# Side-chain replacements in a nanobody designed against a Eubacteriales sporulation protein

The target was a sporulation protein from Eubacteriales, of which the sequence used may represent a single domain.

Target sequence: MKDKLIDHVSDAAEMPKDVALKAPILTLTGRTELTIENYRGIQEYSELLIRVQTGSGEVRIKGKNLWIEYYTNLEMLIRGRIIAVEFKN

The site lay mainly on β-strands rich in aromatic residues, and the binder was a 123-residue nanobody (VHH).

Starting binder sequence: QLQLVETGGGLVKPGGSLRLSCVVSGFGLIFPRLAWVRQAPGKELEWVSSIDAISGKTYYEDSVKGRFTISTDNAKNTLYLQMSSLKPEDTAVYYCARLRGSYLTGLEGVSHWGQGTQVTVSS

The predicted pose of the binder on its target:
Amino acid sequence: MKDKLIDHVSDAAEMPKDVALKAPILTLTGRTELTIENYRGIQEYSELLIRVQTGSGEVRIKGKNLWIEYYTNLEMLIRGRIIAVEFKN
Amino acid sequence: QLQLVETGGGLVKPGGSLRLSCVVSGFGLIFPRLAWVRQAPGKELEWVSSIDAISGKTYYEDSVKGRFTISTDNAKNTLYLQMSSLKPEDTAVYYCARLRGSYLTGLEGVSHWGQGTQVTVSS
Repeated sequence: MKDKLIDHVSDAAEMPKDVALKAPILTLTGRTELTIENYRGIQEYSELLIRVQTGSGEVRIKGKNLWIEYYTNLEMLIRGRIIAVEFKN
Repeated sequence: QLQLVETGGGLVKPGGSLRLSCVVSGFGLIFPRLAWVRQAPGKELEWVSSIDAISGKTYYEDSVKGRFTISTDNAKNTLYLQMSSLKPEDTAVYYCARLRGSYLTGLEGVSHWGQGTQVTVSS
């Protein structure tokens, strides 16, 4: 399966269909690390707000000094000072 | 484990150009925050340039602005430094580095770096 990417952010890329259909899994460690599995793409990326598209709608990560530490086609690790995680339709 | 491997160094005359490459590998992970640092003979490490490949933002030390261009190959975790109008003062070992934390300039964010590649600018 050719896949990659955070289609949105670096280059447009196709997500595997099985990832796109799965529920997102969010793992928050303290207030400084958030892992998101089964994301579809990133709609917005800044140090104050990261908007991530998932099969269950958009997830908004609000905070300060946010950055993406690393990612794969399946998961990403967000670090920084996380203030809120919100789900939107 | 994370590995950073620099290539592309060499001997070049003043005014010339070189392109440095760095392949970053680590279990299929893509590290979007990367930098070039350098060390001239007998000098301390100096930050040269940084990029956040997701936002596309780039940063340059003042002495290289307009002459050096940092870039990445999308989704391959490969970092480049295009150097133009090279000066003898650019002679150094150039290291590719991974950045962690909120620091995108300077050395504070550097967590991992490679073996380096020698760039020599001489007549």

Residues are numbered sequentially along each chain, not by an antibody scheme. At the outset, the binder's CDR1 loop lay against target Tyr70 and Tyr71, CDR2 against target Tyr45, Ile68 and Tyr71, and CDR3 against target Asn65 and Glu69. All structures and binding outcomes came from computed models of the interface, and none was measured. Each candidate was made by replacing binder residues in the incumbent, the best design up to that point, and was compared with it.

## Ser102Pro

Binder Ser102, in CDR3, rested against target Asn65 and was replaced by proline. According to the model, Ser102Pro likely enhanced binding, and the candidate became the incumbent. Proline kept the Asn65 contact and also reached target Trp67. Its ring probably offered the indole a nonpolar surface, and may have stiffened the loop as well.

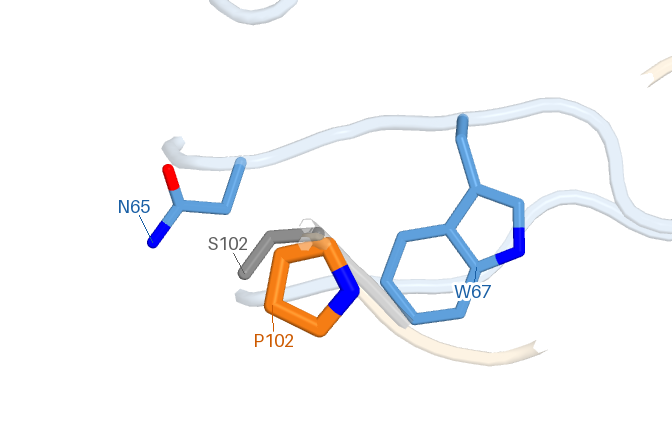
Ser102Pro beside target Asn65 and Trp67, with the old side chain in gray, the new one in orange and target residues in blue. The close-ups each come from a single predicted structure, whose polar contacts are dashed; the description keeps to bonds found in a majority of the models.

## Ala53Ser

Binder Ala53, in CDR2, had no persistent target contact and was changed to serine. The Ala53Ser variant was predicted to gain affinity, and it was carried forward. Serine made no persistent contact either, so the contacts did not explain the gain. An effect on the loop's shape or hydration was possible.

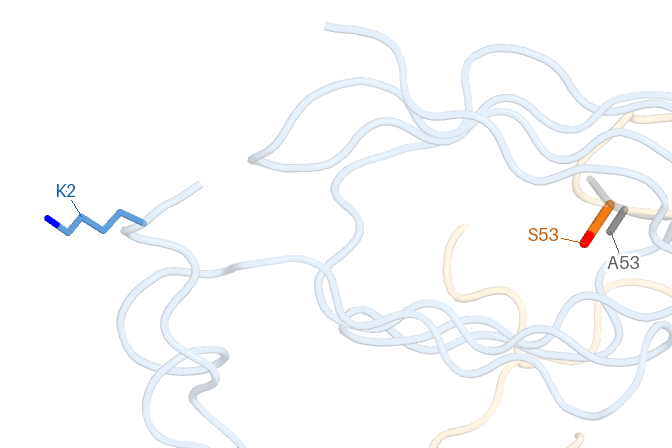
Ala53Ser, shown with target Lys2.

## Arg100Asp + Pro102Trp

Two CDR3 residues were replaced together. Binder Arg100 formed a salt bridge with target Glu69 while lying near the like-charged target Arg79, and binder Pro102 sat against target Asn65 and Trp67. Our model estimated that the pair greatly diminished binding, and the incumbent stayed. The variant could not be placed reliably on the target. Aspartate may have repelled Glu69, or tryptophan may have been too bulky, but neither replacement was tested alone.

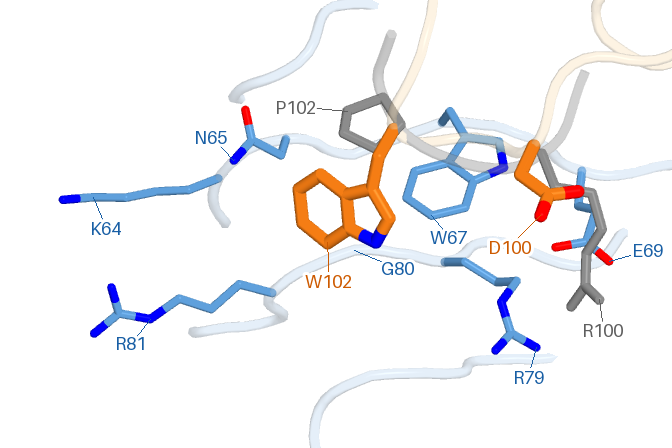
Arg100Asp + Pro102Trp laid onto the incumbent's pose, near target Asn65, Trp67, Glu69 and Arg79.

## Pro102Ser

Binder Pro102, in contact with target Asn65 and Trp67, was returned to serine, now with binder Ser53 present. The model indicated that Pro102Ser likely weakened binding by a large margin, so proline was retained. Serine touched only Asn65, and binder Pro32 in CDR1 lost its packing against target Ile68. This suggested that proline both supplied a local contact and helped seat the rest of the binder.

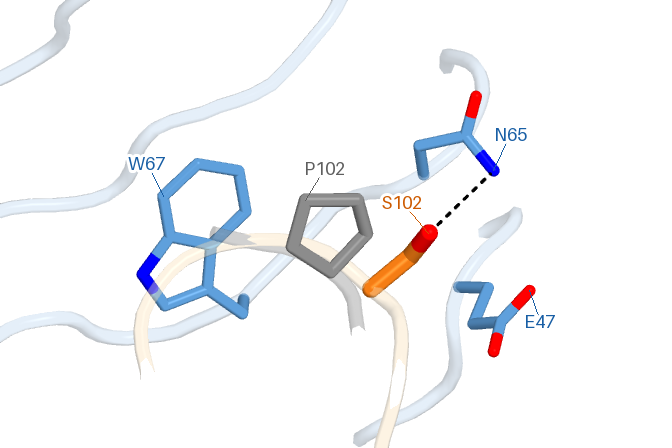
Pro102Ser with target Glu47, Asn65 and Trp67.

## Gly28Pro

Proline replaced binder Gly28, a CDR1 residue that only grazed target Tyr71 and Thr72. The Gly28Pro variant was predicted to keep roughly the affinity of the incumbent, which remained in place. Proline settled against Thr72, but this extra contact at the rim of the site apparently added little.

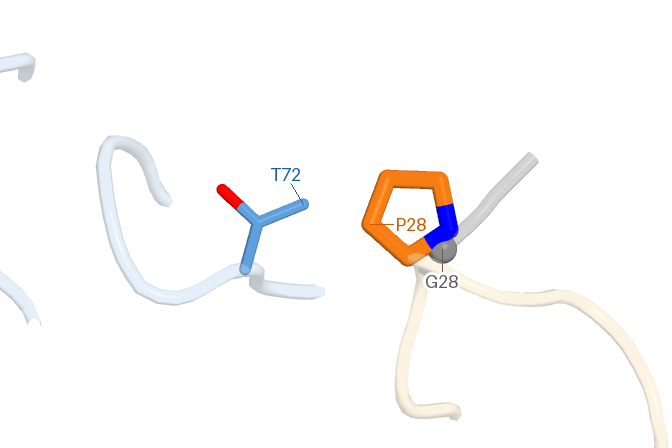
Gly28Pro next to target Thr72.

## Ile30Trp + Phe31Ile

This candidate altered neighboring CDR1 residues. Binder Ile30 lay against target Tyr71 and shared a backbone-to-backbone hydrogen bond with it, while binder Phe31 leaned on target Tyr70. Our model estimated that the pair left binding essentially unchanged, and it was not adopted. Trp30 preserved the Tyr71 interactions and extended to target Ala12 and Thr72, whereas Ile31 only brushed target Glu69 and Tyr70. A gain at one position may have offset a loss at the other, although both replacements could also have been neutral.

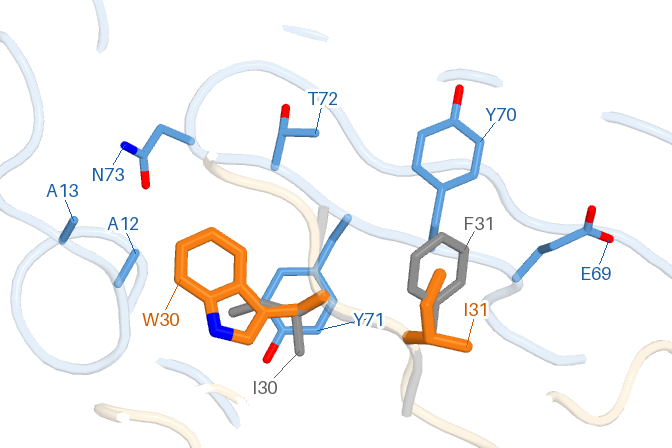
Ile30Trp + Phe31Ile with target Ala12, Glu69, Tyr70, Tyr71 and Thr72, the earlier binder laid onto the new pose.

## Leu29Asp

Binder Leu29, which packed against target Tyr70 from CDR1, was changed to aspartate. Judging by the model, Leu29Asp likely diminished binding severely, and the incumbent stood. Aspartate made only glancing contact with target Tyr70, Tyr71 and Thr72. A carboxylate is costly to remove from water and was probably a poor substitute for leucine against the aromatic ring.

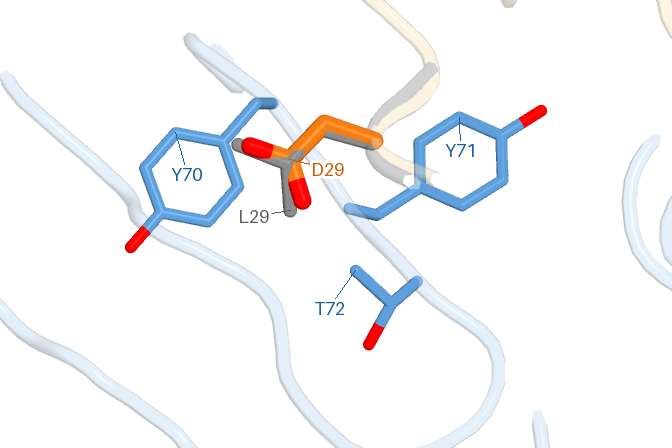
Leu29Asp with target Tyr70, Tyr71 and Thr72, the earlier binder laid onto the new pose.

## Gly28His

Histidine was substituted for binder Gly28, which skimmed target Tyr71 and Thr72. The Gly28His variant was predicted to lose affinity and was set aside. Histidine touched the same residues just as faintly, so the contacts offered no clear cause for the loss.

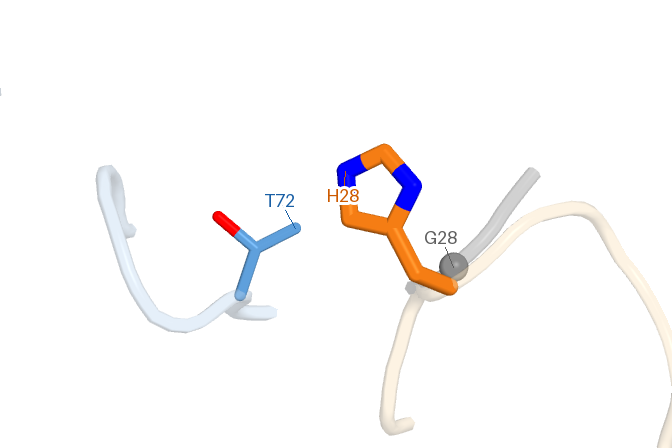
Gly28His next to target Thr72.

## Gly101Val

Binder Gly101, in CDR3, made marginal contact with target Trp67 and was replaced by valine. Our model estimated that Gly101Val sharply reduced binding, and glycine was kept. No dependable bound arrangement emerged. Glycine fits tight spaces and adopts backbone angles that are unfavorable for a β-branched residue, and either property may have mattered here.

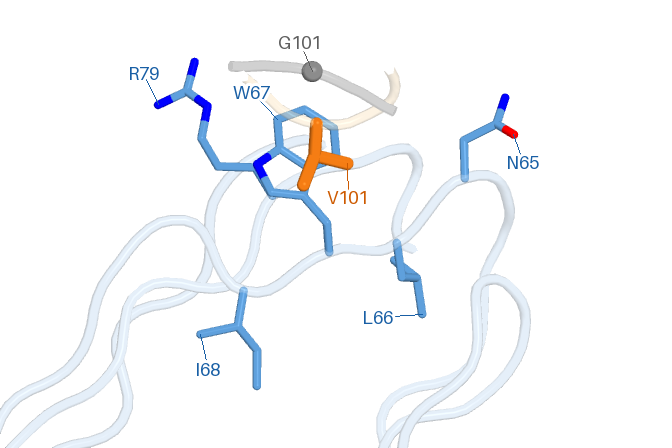
Gly101Val laid onto the incumbent's pose, near target Asn65, Trp67, Ile68 and Arg79.

## Pro32Asn

Asparagine replaced binder Pro32, a CDR1 residue nestled against target Ile68 and Tyr71. The model suggested that Pro32Asn likely caused a large drop in binding, and the incumbent was unchanged. Asparagine still touched Ile68 and formed hydrogen bonds with target Tyr45 and the Ile68 backbone, while its own backbone bonded to that of target Glu69. The Tyr71 packing, however, was gone. Interface hydrogen bonds must replace bonds to water, and these probably could not compensate for proline's rigidity and nonpolar surface.

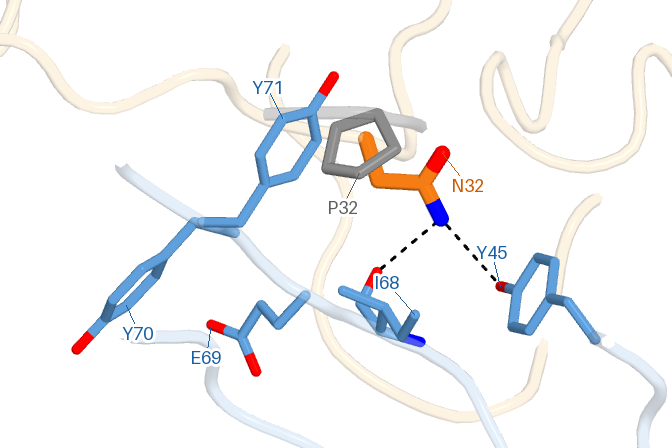
Pro32Asn among target Tyr45, Ile68, Glu69 and Tyr71.

## Asp52Ile

Binder Asp52, in CDR2, lay against target Tyr45 and was hydrogen-bonded to it before being changed to isoleucine. The Asp52Ile variant was predicted to lose much of its affinity and was not carried forward. Its position on the target was too uncertain to assign contacts. Isoleucine's side chain cannot accept a hydrogen bond, which suggested that nonpolar contact alone was insufficient at this position.

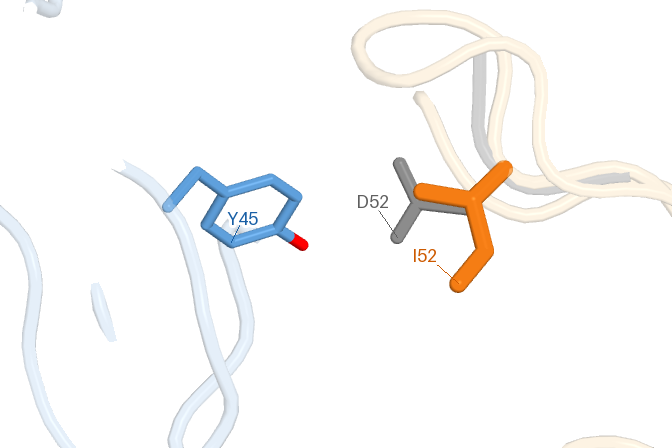
Asp52Ile laid onto the incumbent's pose, beside target Tyr45.

## Gly28Lys

Binder Gly28, lightly touching target Tyr71 and Thr72, was replaced by lysine. Our model estimated that Gly28Lys diminished binding, and the incumbent stayed. Lysine engaged those residues no more closely, although binder Leu29 gained contact with Thr72. The contacts again did not account for the loss. Together with the histidine and proline results, it suggested that this position tolerated compact residues better than large polar ones.

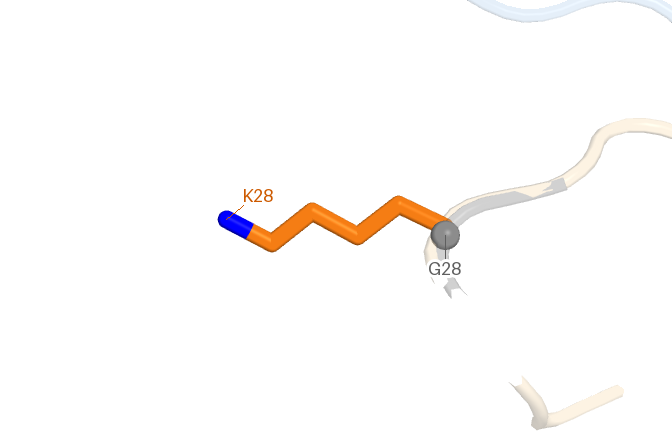
Gly28Lys, with the earlier binder laid onto the new pose and no target residue near enough to be drawn.

## Asp52Arg

Arginine took the place of binder Asp52, the packing and hydrogen-bond partner of target Tyr45. According to the model, Asp52Arg likely weakened binding greatly, so aspartate was retained. No trustworthy complex was obtained. Since a nonpolar and a long cationic residue both fared badly, the position probably called for a short hydrogen-bond acceptor facing the tyrosine hydroxyl.

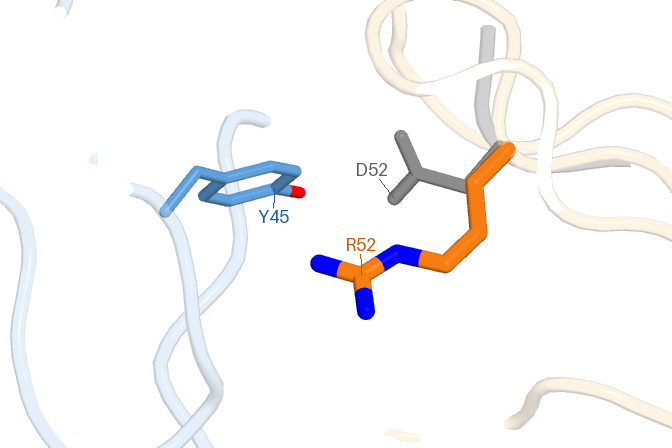
Asp52Arg laid onto the incumbent's pose, beside target Tyr45.

## Pro102Asn

Binder Pro102, which spanned target Asn65 and Trp67, was changed to asparagine. The Pro102Asn variant was predicted to have far lower affinity, and proline stayed. Asparagine contacted Trp67 but not Asn65, the reverse of serine. Proline's advantage therefore seemed to lie in reaching both residues, in restraining the backbone, or in a combination of these.

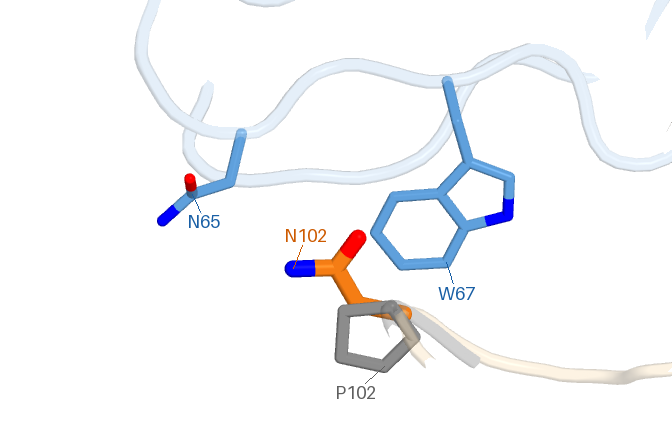
Pro102Asn with target Asn65 and Trp67, the earlier binder laid onto the new pose.

## Ile54Tyr + Gly101Val

Binder Ile54, lodged against target Tyr45, Ile68 and Tyr71, became tyrosine, while binder Gly101, at the edge of target Trp67, became valine. Our model estimated that the pair strongly diminished binding, and it was discarded. The bound orientation was unresolved. Gly101Val alone had already produced a large predicted loss, so the effect of tyrosine could not be judged.

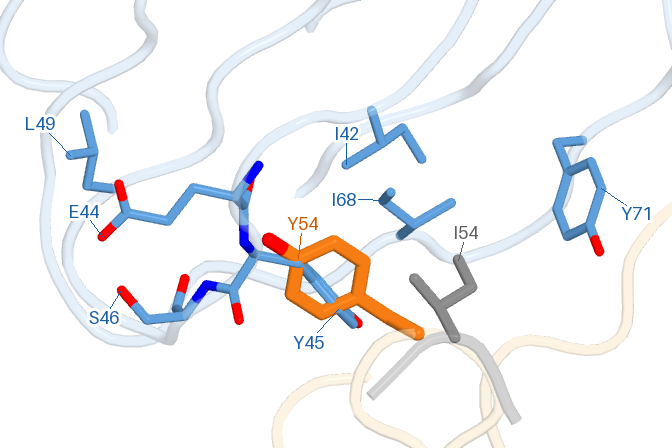
Ile54Tyr laid onto the incumbent's pose, among target residues including Tyr45, Ile68 and Tyr71.

## Gly101Trp

Tryptophan replaced binder Gly101, which scarcely reached target Trp67. The model indicated that Gly101Trp likely impaired binding severely, and the incumbent stood. As with valine, the binder could not be positioned with confidence. Both results were consistent with a need for glycine's small size or backbone freedom, although smaller substitutes were not examined.

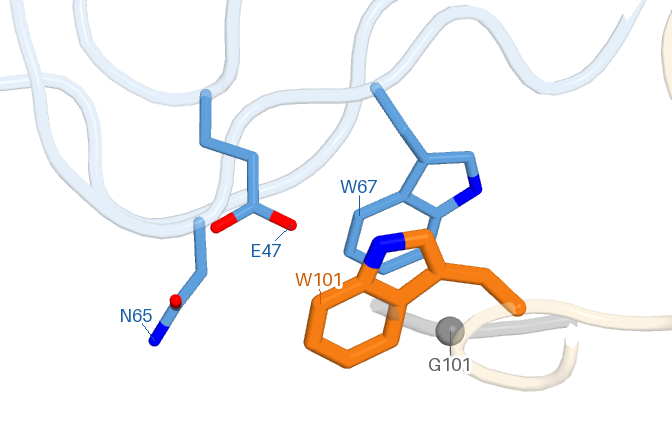
Gly101Trp with target Glu47, Asn65 and Trp67.

## Arg100Ser

Binder Arg100, salt-bridged to target Glu69 but also close to target Arg79, was replaced by serine. The Arg100Ser variant was predicted to gain affinity, and it became the incumbent. Serine formed a hydrogen bond with Glu69. A small neutral side chain probably relieved the repulsion from Arg79 while keeping a polar link to the glutamate, for which binder Arg98 already supplied a countercharge.

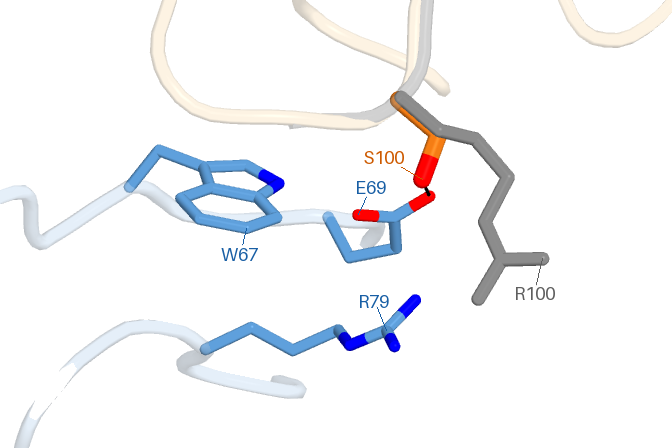
Arg100Ser with target Trp67, Glu69 and Arg79, the earlier binder laid onto the new pose.

## Leu29Thr + Ser55Asp

Threonine replaced binder Leu29, which rested on target Tyr70, and aspartate replaced binder Ser55, which rested on target Tyr45. Our model estimated that the pair boosted binding, and both replacements were carried forward. Thr29 kept the Tyr70 contact and added target Thr72, while Asp55 remained against Tyr45. Being uncharged and bearing a methyl group, threonine may have sustained packing that aspartate at position 29 could not. Neither replacement was isolated, so the gain could be credited only to the pair.

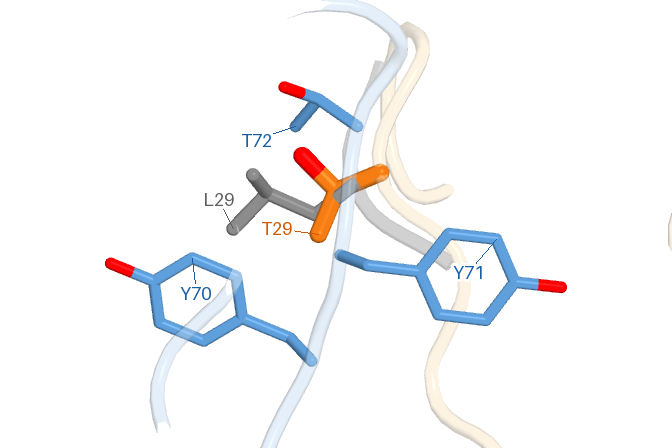
Leu29Thr with target Tyr70, Tyr71 and Thr72.

## Leu29Thr + Ala53Ser + Ser55Asp + Arg100Ser + Ser102Pro

The best design overall carried these five replacements. It was predicted to bind far better than the starting design, and its interface was modelled with confidence.

Final binder sequence: QLQLVETGGGLVKPGGSLRLSCVVSGFGTIFPRLAWVRQAPGKELEWVSSIDSIDGKTYYEDSVKGRFTISTDNAKNTLYLQMSSLKPEDTAVYYCARLSGPYLTGLEGVSHWGQGTQVTVSS

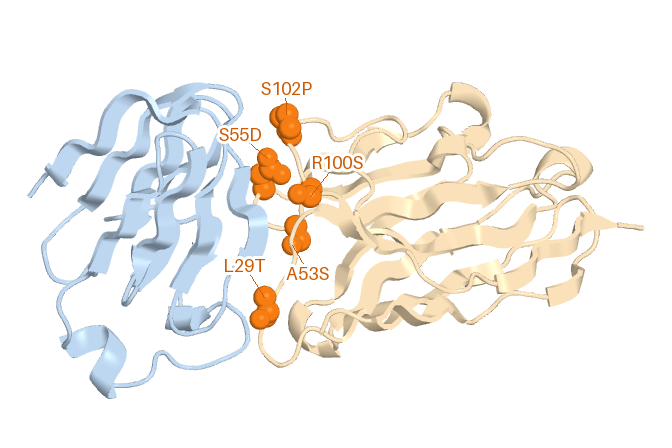
The whole final complex, with the target in pale blue, the binder in pale orange and side chains that differ from the start as orange spheres.

## What the predictions favored for this target

The predictions favored close packing against the target's aromatic residues, supported by well-placed polar groups. In CDR1, binder Thr29 and Phe31 covered target Tyr70, binder Ile30 and Pro32 covered target Tyr71, and binder Arg33 lay against target Trp67. The backbone hydrogen bond from position 30 persisted with either isoleucine or tryptophan. Position 29 appeared to suit an uncharged residue able to pack, and position 32 a rigid, nonpolar proline.

In CDR2, the models preferred a short acceptor, binder Asp52, facing target Tyr45. Beside it, hydrophobic binder Ile54 contacted target Ile6, Tyr45, Ile68 and Tyr71 in the final complex. Binder Ser53 helped without a steady target contact, and binder Asp55 was supported only in combination with Thr29.

In CDR3, the favored arrangement met target Glu69 with a salt bridge from binder Arg98 and a hydrogen bond from neutral binder Ser100. Glycine followed at position 101, then proline at 102 against target Asn65 and Trp67.

The predictions argued against histidine or lysine at binder position 28, aspartate at 29, asparagine at 32, isoleucine or arginine at 52, bulky residues at 101, and serine or asparagine at 102. They also disfavored arginine at 100, close to the target's own positive charge. Additional hydrogen bonds or a salt bridge did not ensure better predicted binding when they came with lost packing or a nearby like charge.